# Nanobody design against an actinomycete deazaflavin-dependent nitroreductase

Target sequence: MIVHQVGAVTAIAASKAGQPELPGWYHNLRAHPDTTIEVGPDRREVHARIATDAERAALWPGFVAIFPAFDLYQRAIGTRPIPIVILEPR

Starting nanobody (numbered sequentially, not by an antibody scheme): QVQLVESGGGVVQPGRSLRLSCAASGSTSGISYMGWYRQAPGKQRELVASILIGISLLNYADSVKGRFTISRDNSKNTMYLQMNSLKPEDTAVYYCYAEVIDIRDPFDPREYDYWGQGTQVTVSS

The two are predicted to dock like this:
């Protein structure tokens, strides 16, 4: 799992590799957006939301720097952007 | 190839506890997500609890919050579901589920969905 931290905010890319389907965890998180995560020893209560187009554009290069295959996934999917889920402190 | 084997199901009285286990074997290094789903007769399969590997993002169905706890032992590739305060409404076949990324070809990676065979949980007086 590729995680991108920006201050107190955690972001994750919702891809089923290069497949057109979204992953099961994305659907489950959309249905129940208030949850907890563990980042190292830290346990955080978060609210999940989908990044806006502008937020996605700003975050995407960071995901690719960590895991270059995301560009391959996006190319395989085509025009539908891979969603980025933002986990905000609540 | 990943194999998922559930265990720990059974028949219990209301208010009792059970602990389900799901052992994952085979090519397990790509497991990114695991969960428990259940299906009662005549109903659709529904999420019970899940964990997104790495950040331990936990999801629970509202009907089980506070009663069920999902956990994972990374060293054994085993996921658990502790089910406390069981109710007749919890009666179902419980299935282990995993999402696994196969990147043997980095230009054409695939993600695979795996299901266990299920274990019966029956809560009745």
């Amino acid at each position: 799992m590729i995680v991108h931290q920006v201050g107190a905010v955690t972001a994750i890319a919702a891809s089923k590799a290069g497949q057109p389907e979204l992953p099961g965890w994305y659907h489950n998180l959309r249905a129940h957006p208030d949850t907890t995560i563990e980042v190292g020893p830290d346990r955080r209560e978060v609210h999940a939301r989908i990044a806006t187009d502008a937020e996605r554009a700003a975050l995407w290069p960071g995901f690719v720097a960590i895991f270059p295959a995301f560009d391959l996934y996006q190319r395989a999917i085509g025009t539908r952007p891979i969603p980025i889920v933002i986990l905000e402190p609540r | 190839q990943v194999q998922l084997v559930e265990s720990g199901g059974g028949v219990v009285q209301p208010g009792r506890s059970l602990r389900l286990s799901c052992a994952a074997s085979g090519s397990t290094s790509g497991i990114s997500y695991m969960g428990w789903y259940r299906q009662a007769p005549g109903k659709q399969r529904e999420l019970v609890a899940s964990i997104l590997i790495g950040i331990s993002l936990l999801n629970y169905a509202d009907s089980v919050k506070g009663r069920f706890t999902i956990s994972r032992d990374n060293s054994k590739n085993t996921m658990y579901l502790q089910m406390n305060s069981l109710k007749p409404e919890d009666t179902a076949v419980y299935y282990c589920y995993a999402e696994v990324i196969d990147i043997r070809d980095p230009f054409d990676p695939r993600e695979y969905d795996y299901w266990g065979q299920g274990t019966q949980v029956t809560v009745s007086s």

All structures and binding outcomes here are computed predictions, not measurements.

## 1. L52M+S56G

With L52M+S56G in CDR2, predicted affinity rises sharply. Binder M52 keeps leucine's contacts with target M1 and W25 and also reaches I12, plausibly through its longer, flexible side chain. Where serine rested against target E38, G56 forms a backbone-to-backbone hydrogen bond with it, taking over from binder I55. Neither replacement can be credited alone, and the pair becomes the template.

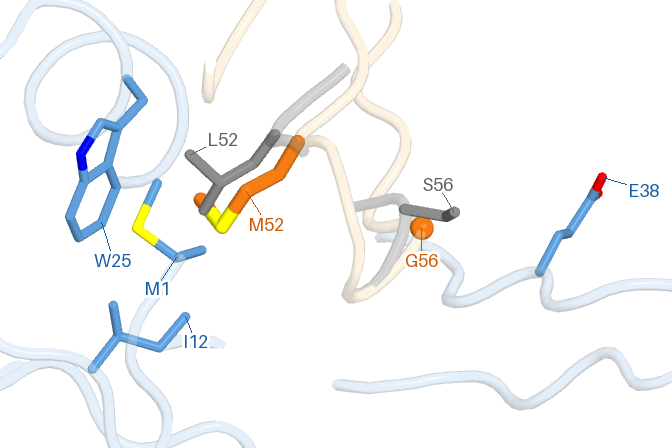
L52M+S56G beside target M1, I12, W25 and E38, with old side chains gray, new ones orange and target residues blue. Each close-up shows one of several predicted models, with close polar atoms joined by dashes; the text goes by what most predictions agree on, which may be fewer bonds.

## 2. P106Q

P106Q leaves an about equally good binder in the model. This CDR3 proline lies against target L72 and Y73, whereas glutamine only grazes A69 and Y73. The proline's contacts seem to contribute little, and the template is unchanged.

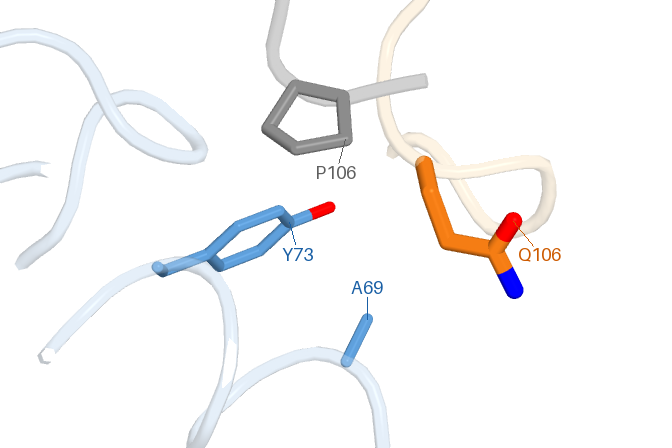
P106Q near target A69 and Y73, with the old binder overlaid on the new pose.

## 3. N59G

If N59G is introduced, predicted binding is impaired. The CDR2 asparagine hydrogen-bonds to the backbone of target H32, while glycine loses that bond and merely brushes T35. A polar side chain appears useful here, and the template keeps N59.

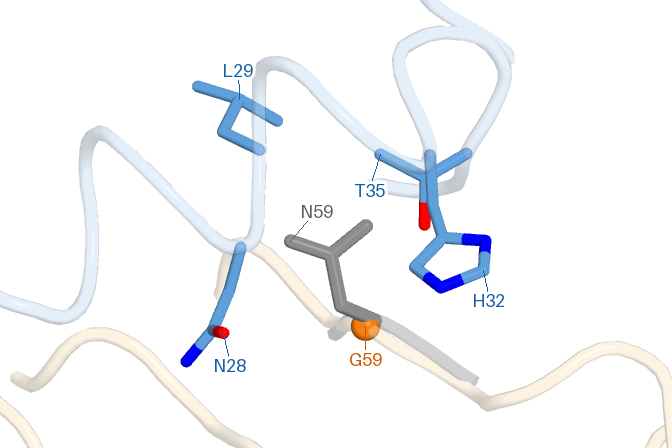
N59G with target N28, L29, H32 and T35.

## 4. S32Q

With S32Q in CDR1, affinity will probably increase. Serine hardly reaches target M1, but the longer glutamine lies against it and hydrogen-bonds to its backbone, a likely source of the gain. Binder K65 and E111 also gain hydrogen bonds to target D34 and Q19, respectively. Q32 joins the template.

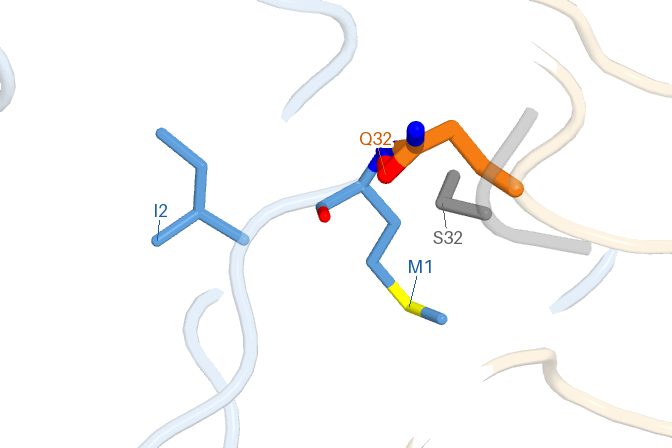
S32Q beside target M1 and I2.

## 5. M52E+I53L

M52E+I53L leaves a much weaker predicted binder. Glutamate at binder position 52 still meets target M1 and W25 but loses I12, and L53 gives up isoleucine's faint contact with target M1. A charge among nonpolar side chains is the likelier problem, though the replacements are not separated. The template stands.

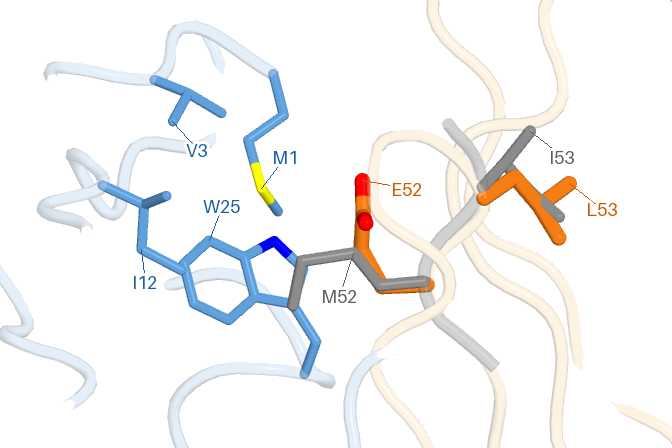
M52E+I53L with target M1, V3, I12 and W25.

## 6. Q32D+Y33F

If Q32D+Y33F is introduced in CDR1, the model indicates severe impairment. Binder D32 retains glutamine's contacts with target M1. F33 stays against target W25 but lacks the hydroxyl that bonds tyrosine to target N28. That lost bond may matter, as may the added charge, and neither replacement is kept.

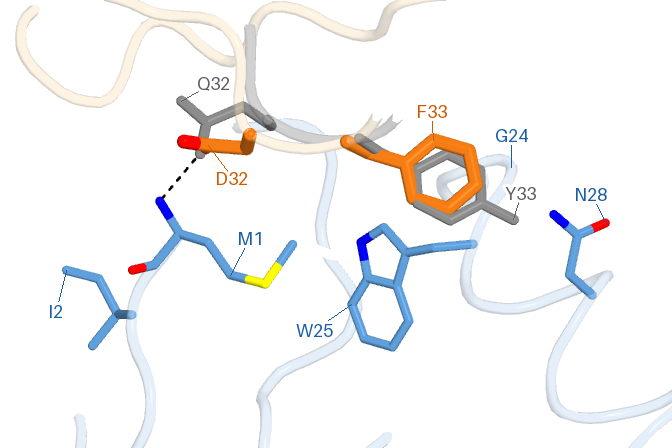
Q32D+Y33F with target M1, I2, G24, W25 and N28.

## 7. Q32D+G56S

With Q32D+G56S, affinity will probably decrease. This time binder D32 has no lasting hold on target M1, and S56 touches target E38 without glycine's backbone bond. Either loss could account for the decline, and the template is retained.

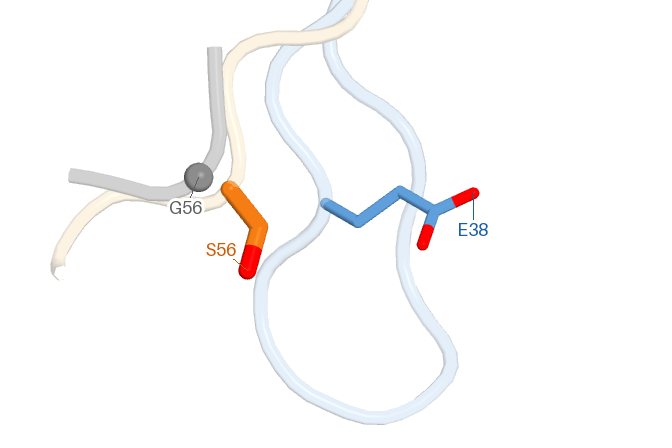
G56S beside target E38.

## 8. Q32L+Y33S

Q32L+Y33S leaves a weaker binder by prediction. Binder L32 contacts target M1, but its nonpolar side chain cannot make glutamine's hydrogen bond. The small S33 loses both target W25 and N28. The contacts do not explain why this costs less than step 6, which keeps the ring. Both replacements are dropped.

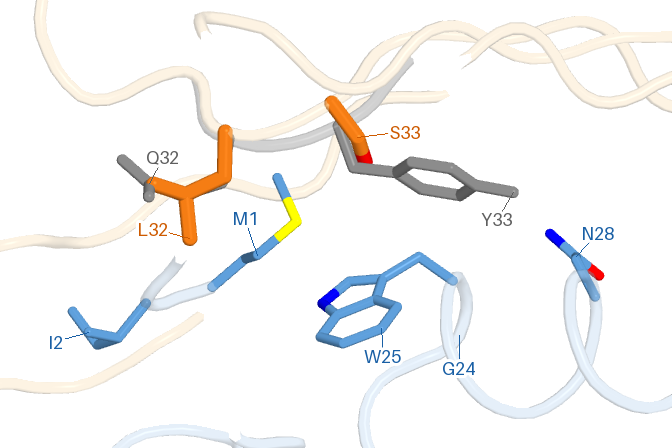
Q32L+Y33S with target M1, G24, W25 and N28.

## 9. Y33W+M52Y

If Y33W+M52Y is introduced, computed binding falls steeply. Binder W33 covers target G24 and W25 but forfeits the bond to N28. Y52 gains a bond to the backbone of target M1 while losing I12 and W25. Two enlarged side chains may crowd this patch, and the template stays as it is.

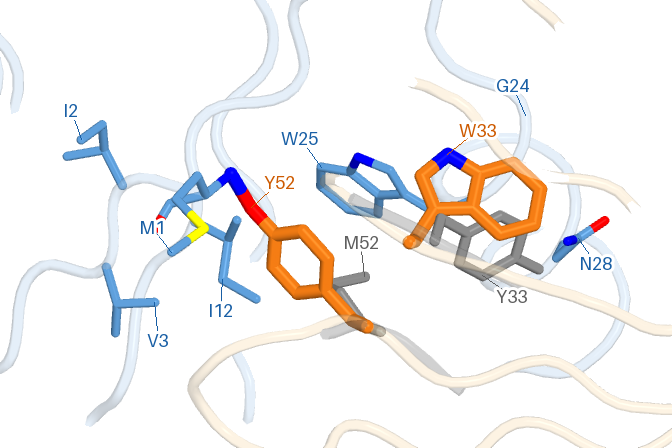
Y33W+M52Y with target M1, I12, G24, W25 and N28.

## 10. N59H

With N59H, affinity will probably drop a long way. Histidine leans on target H32 without asparagine's bond to its backbone, and binder K65 loses its bond to target D34. Since glycine also does poorly, the site seems to suit a compact hydrogen-bonding group, with the ring perhaps too bulky. N59 stays.

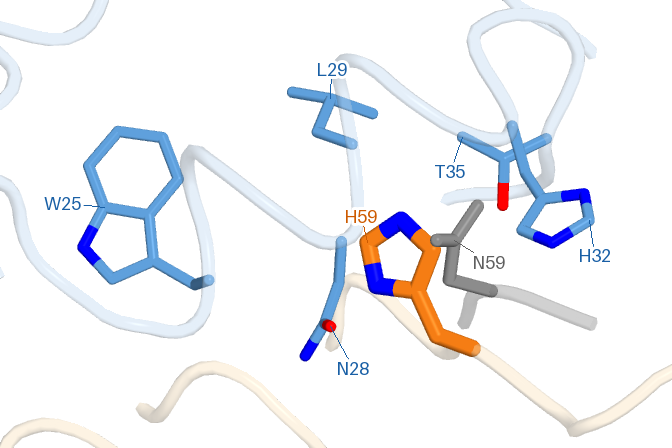
N59H with target W25, N28, L29, H32 and T35.

## 11. Q32W+E111T

Q32W+E111T leaves a far weaker modelled binder. Binder W32 spreads over target M1 and W25 but loses the bond to M1. In CDR3, E111 lies along target K16 and bonds through its backbone to Q19, whereas the short threonine only skims that loop. Binder I55 and L57 also lose target I37, suggesting a wider disturbance. The template is unchanged.

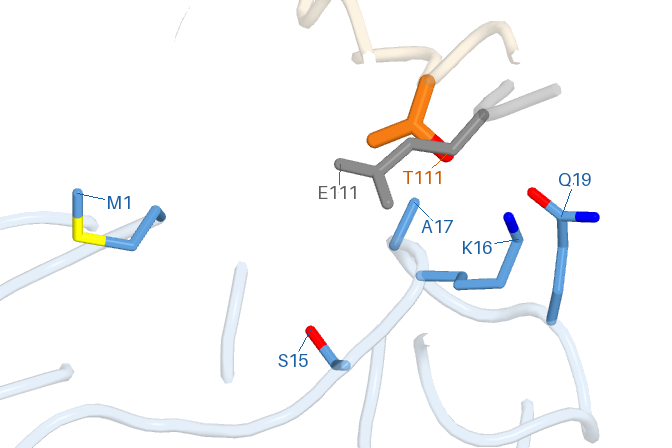
E111T with target M1, S15, K16, A17 and Q19.

## 12. L58Y+Y97E

If L58Y+Y97E is introduced, the predicted result is a large impairment. Binder Y58 keeps leucine's backbone bonds to target T35 and T36 and adds a hydrogen bond to E38. In CDR3, E97 loses tyrosine's marginal contact with target G24. These changes hardly explain so large a fall, though Y97 might support the nanobody's own structure. The pair is discarded.

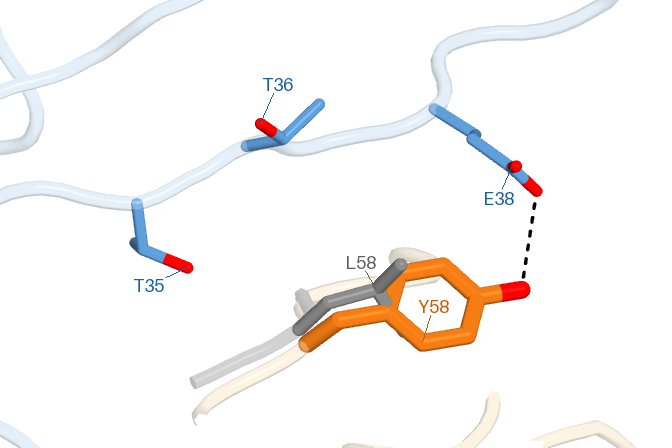
L58Y beside target T35, T36 and E38.

## 13. Q32S+E111R

With Q32S+E111R, affinity will probably decline. Binder S32 returns to a faint contact with target M1, and R111 loses glutamate's contacts with target K16 and Q19. Arginine may be repelled by the lysine, but undoing step 4 could itself explain the result. The template stands.

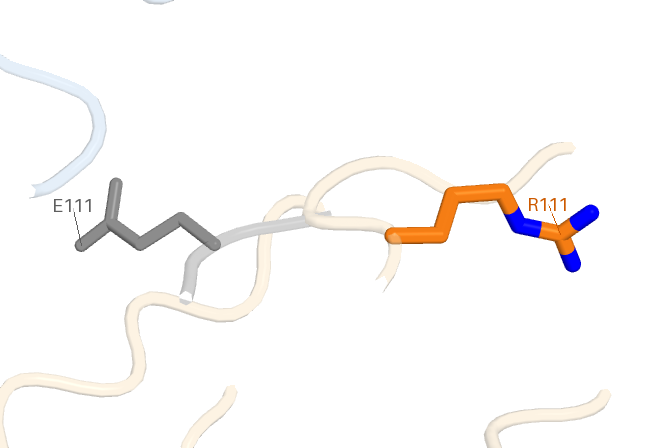
E111R with the old binder overlaid on the new pose and no target residue close enough to draw.

## 14. D108Y+P109I

D108Y+P109I in CDR3 leaves a stronger predicted binder. Binder position 108 has no steady target contact before or after. P109 only grazes target A17, Q19 and Y73, whereas isoleucine settles against the Y73 ring. Binder I55 also gains target I12, and E111 bonds to the backbone of target A17. Better nonpolar contact is a plausible cause, but an indirect effect of Y108 cannot be excluded. Both enter the template.

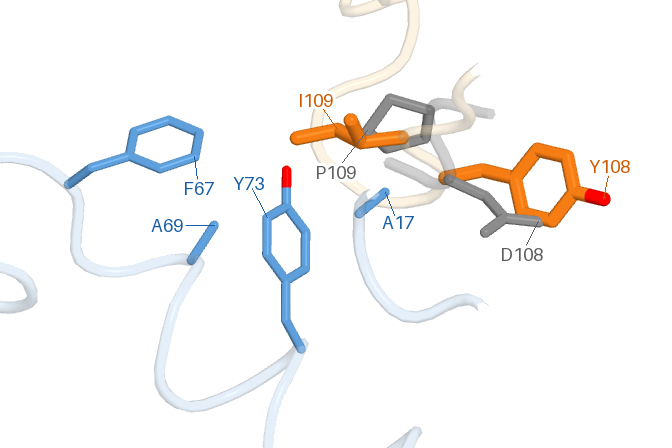
D108Y+P109I with target A17, F67, A69 and Y73.

## 15. M52L+E111V

If M52L+E111V is introduced, modelled binding suffers heavily. Binder L52 loses target I12. V111 retains target K16 and Q19 but has no carboxylate to bond to the A17 backbone or complement the lysine. Binder I55 and L57 also slip off target I37. The cost cannot be divided between the replacements, and neither is kept.

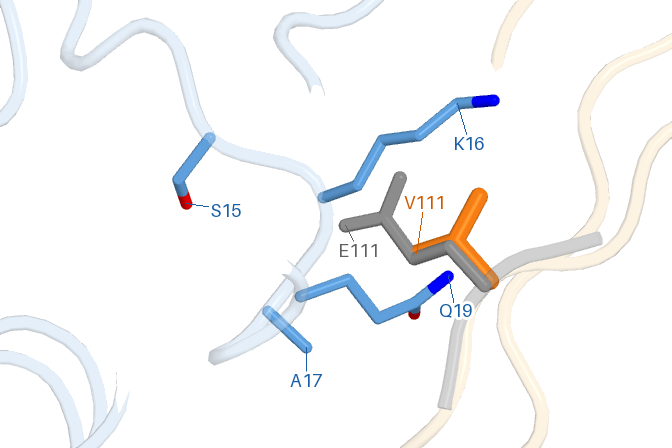
E111V beside target S15, K16, A17 and Q19.

## 16. G56L+E99D

With G56L+E99D, affinity will probably fall sharply. Binder L56 touches target E38 but, like serine, lacks glycine's backbone bond. In CDR3, E99 hydrogen-bonds to the backbone of target G24 and W25, which the shorter aspartate seems unable to reach, only brushing P23 and W25. Either loss may contribute, and the template is retained.

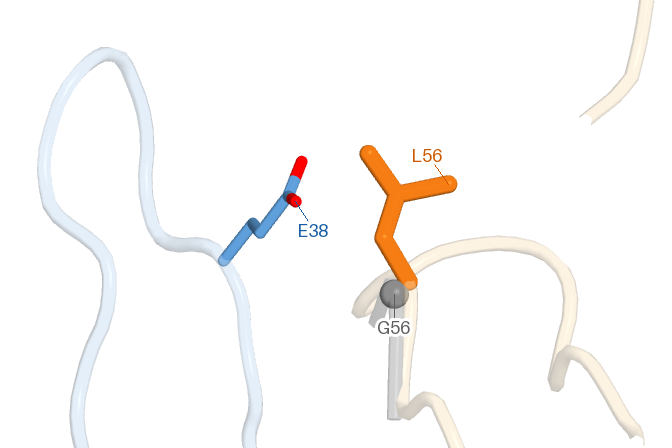
G56L beside target E38.

## What the predictions favor

The best design comes from step 14 and carries S32Q+L52M+S56G+D108Y+P109I. It is predicted to bind far better than the start, with a confidently modelled interface.

Final sequence: QVQLVESGGGVVQPGRSLRLSCAASGSTSGIQYMGWYRQAPGKQRELVASIMIGIGLLNYADSVKGRFTISRDNSKNTMYLQMNSLKPEDTAVYYCYAEVIDIRDPFYIREYDYWGQGTQVTVSS

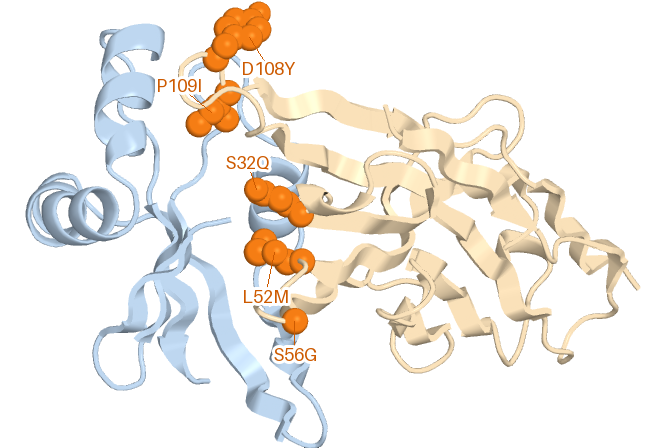
The final complex, with the target pale blue, the binder pale orange and side chains that differ from the start as orange spheres.

The predictions favor a CDR2 that pairs with the target's T35–E38 strand through the backbone of G56 and L58. Around it they favor nonpolar side chains: flexible M52 against target M1, I12 and W25, with I55 and L57 covering target I37. The compact amide of binder N59 bonds to target H32 and T35.

In CDR1, glutamine is favored at 32 to reach target M1, although its hydrogen bond is absent from the final model. Tyrosine at 33 offers a ring for target W25 and a hydroxyl for N28, which framework Y37 and L47 also contact.

In CDR3, the models favor glutamate at 99 for the backbone of target G24 and W25, and at 111 for the target's K16–Q19 loop, where binder D113 forms a salt bridge with K16. Nonpolar I109, introduced with Y108, meets target Y73, while binder position 106 tolerates glutamine.

The predictions argue against glycine or histidine at binder position 59. Less directly, because the replacements come in pairs, they discourage charge or a ring at 52, a side chain at 56, and replacing Y33, E99 or E111. An added hydrogen bond, as with Y52 or Y58, does not by itself signal better predicted binding.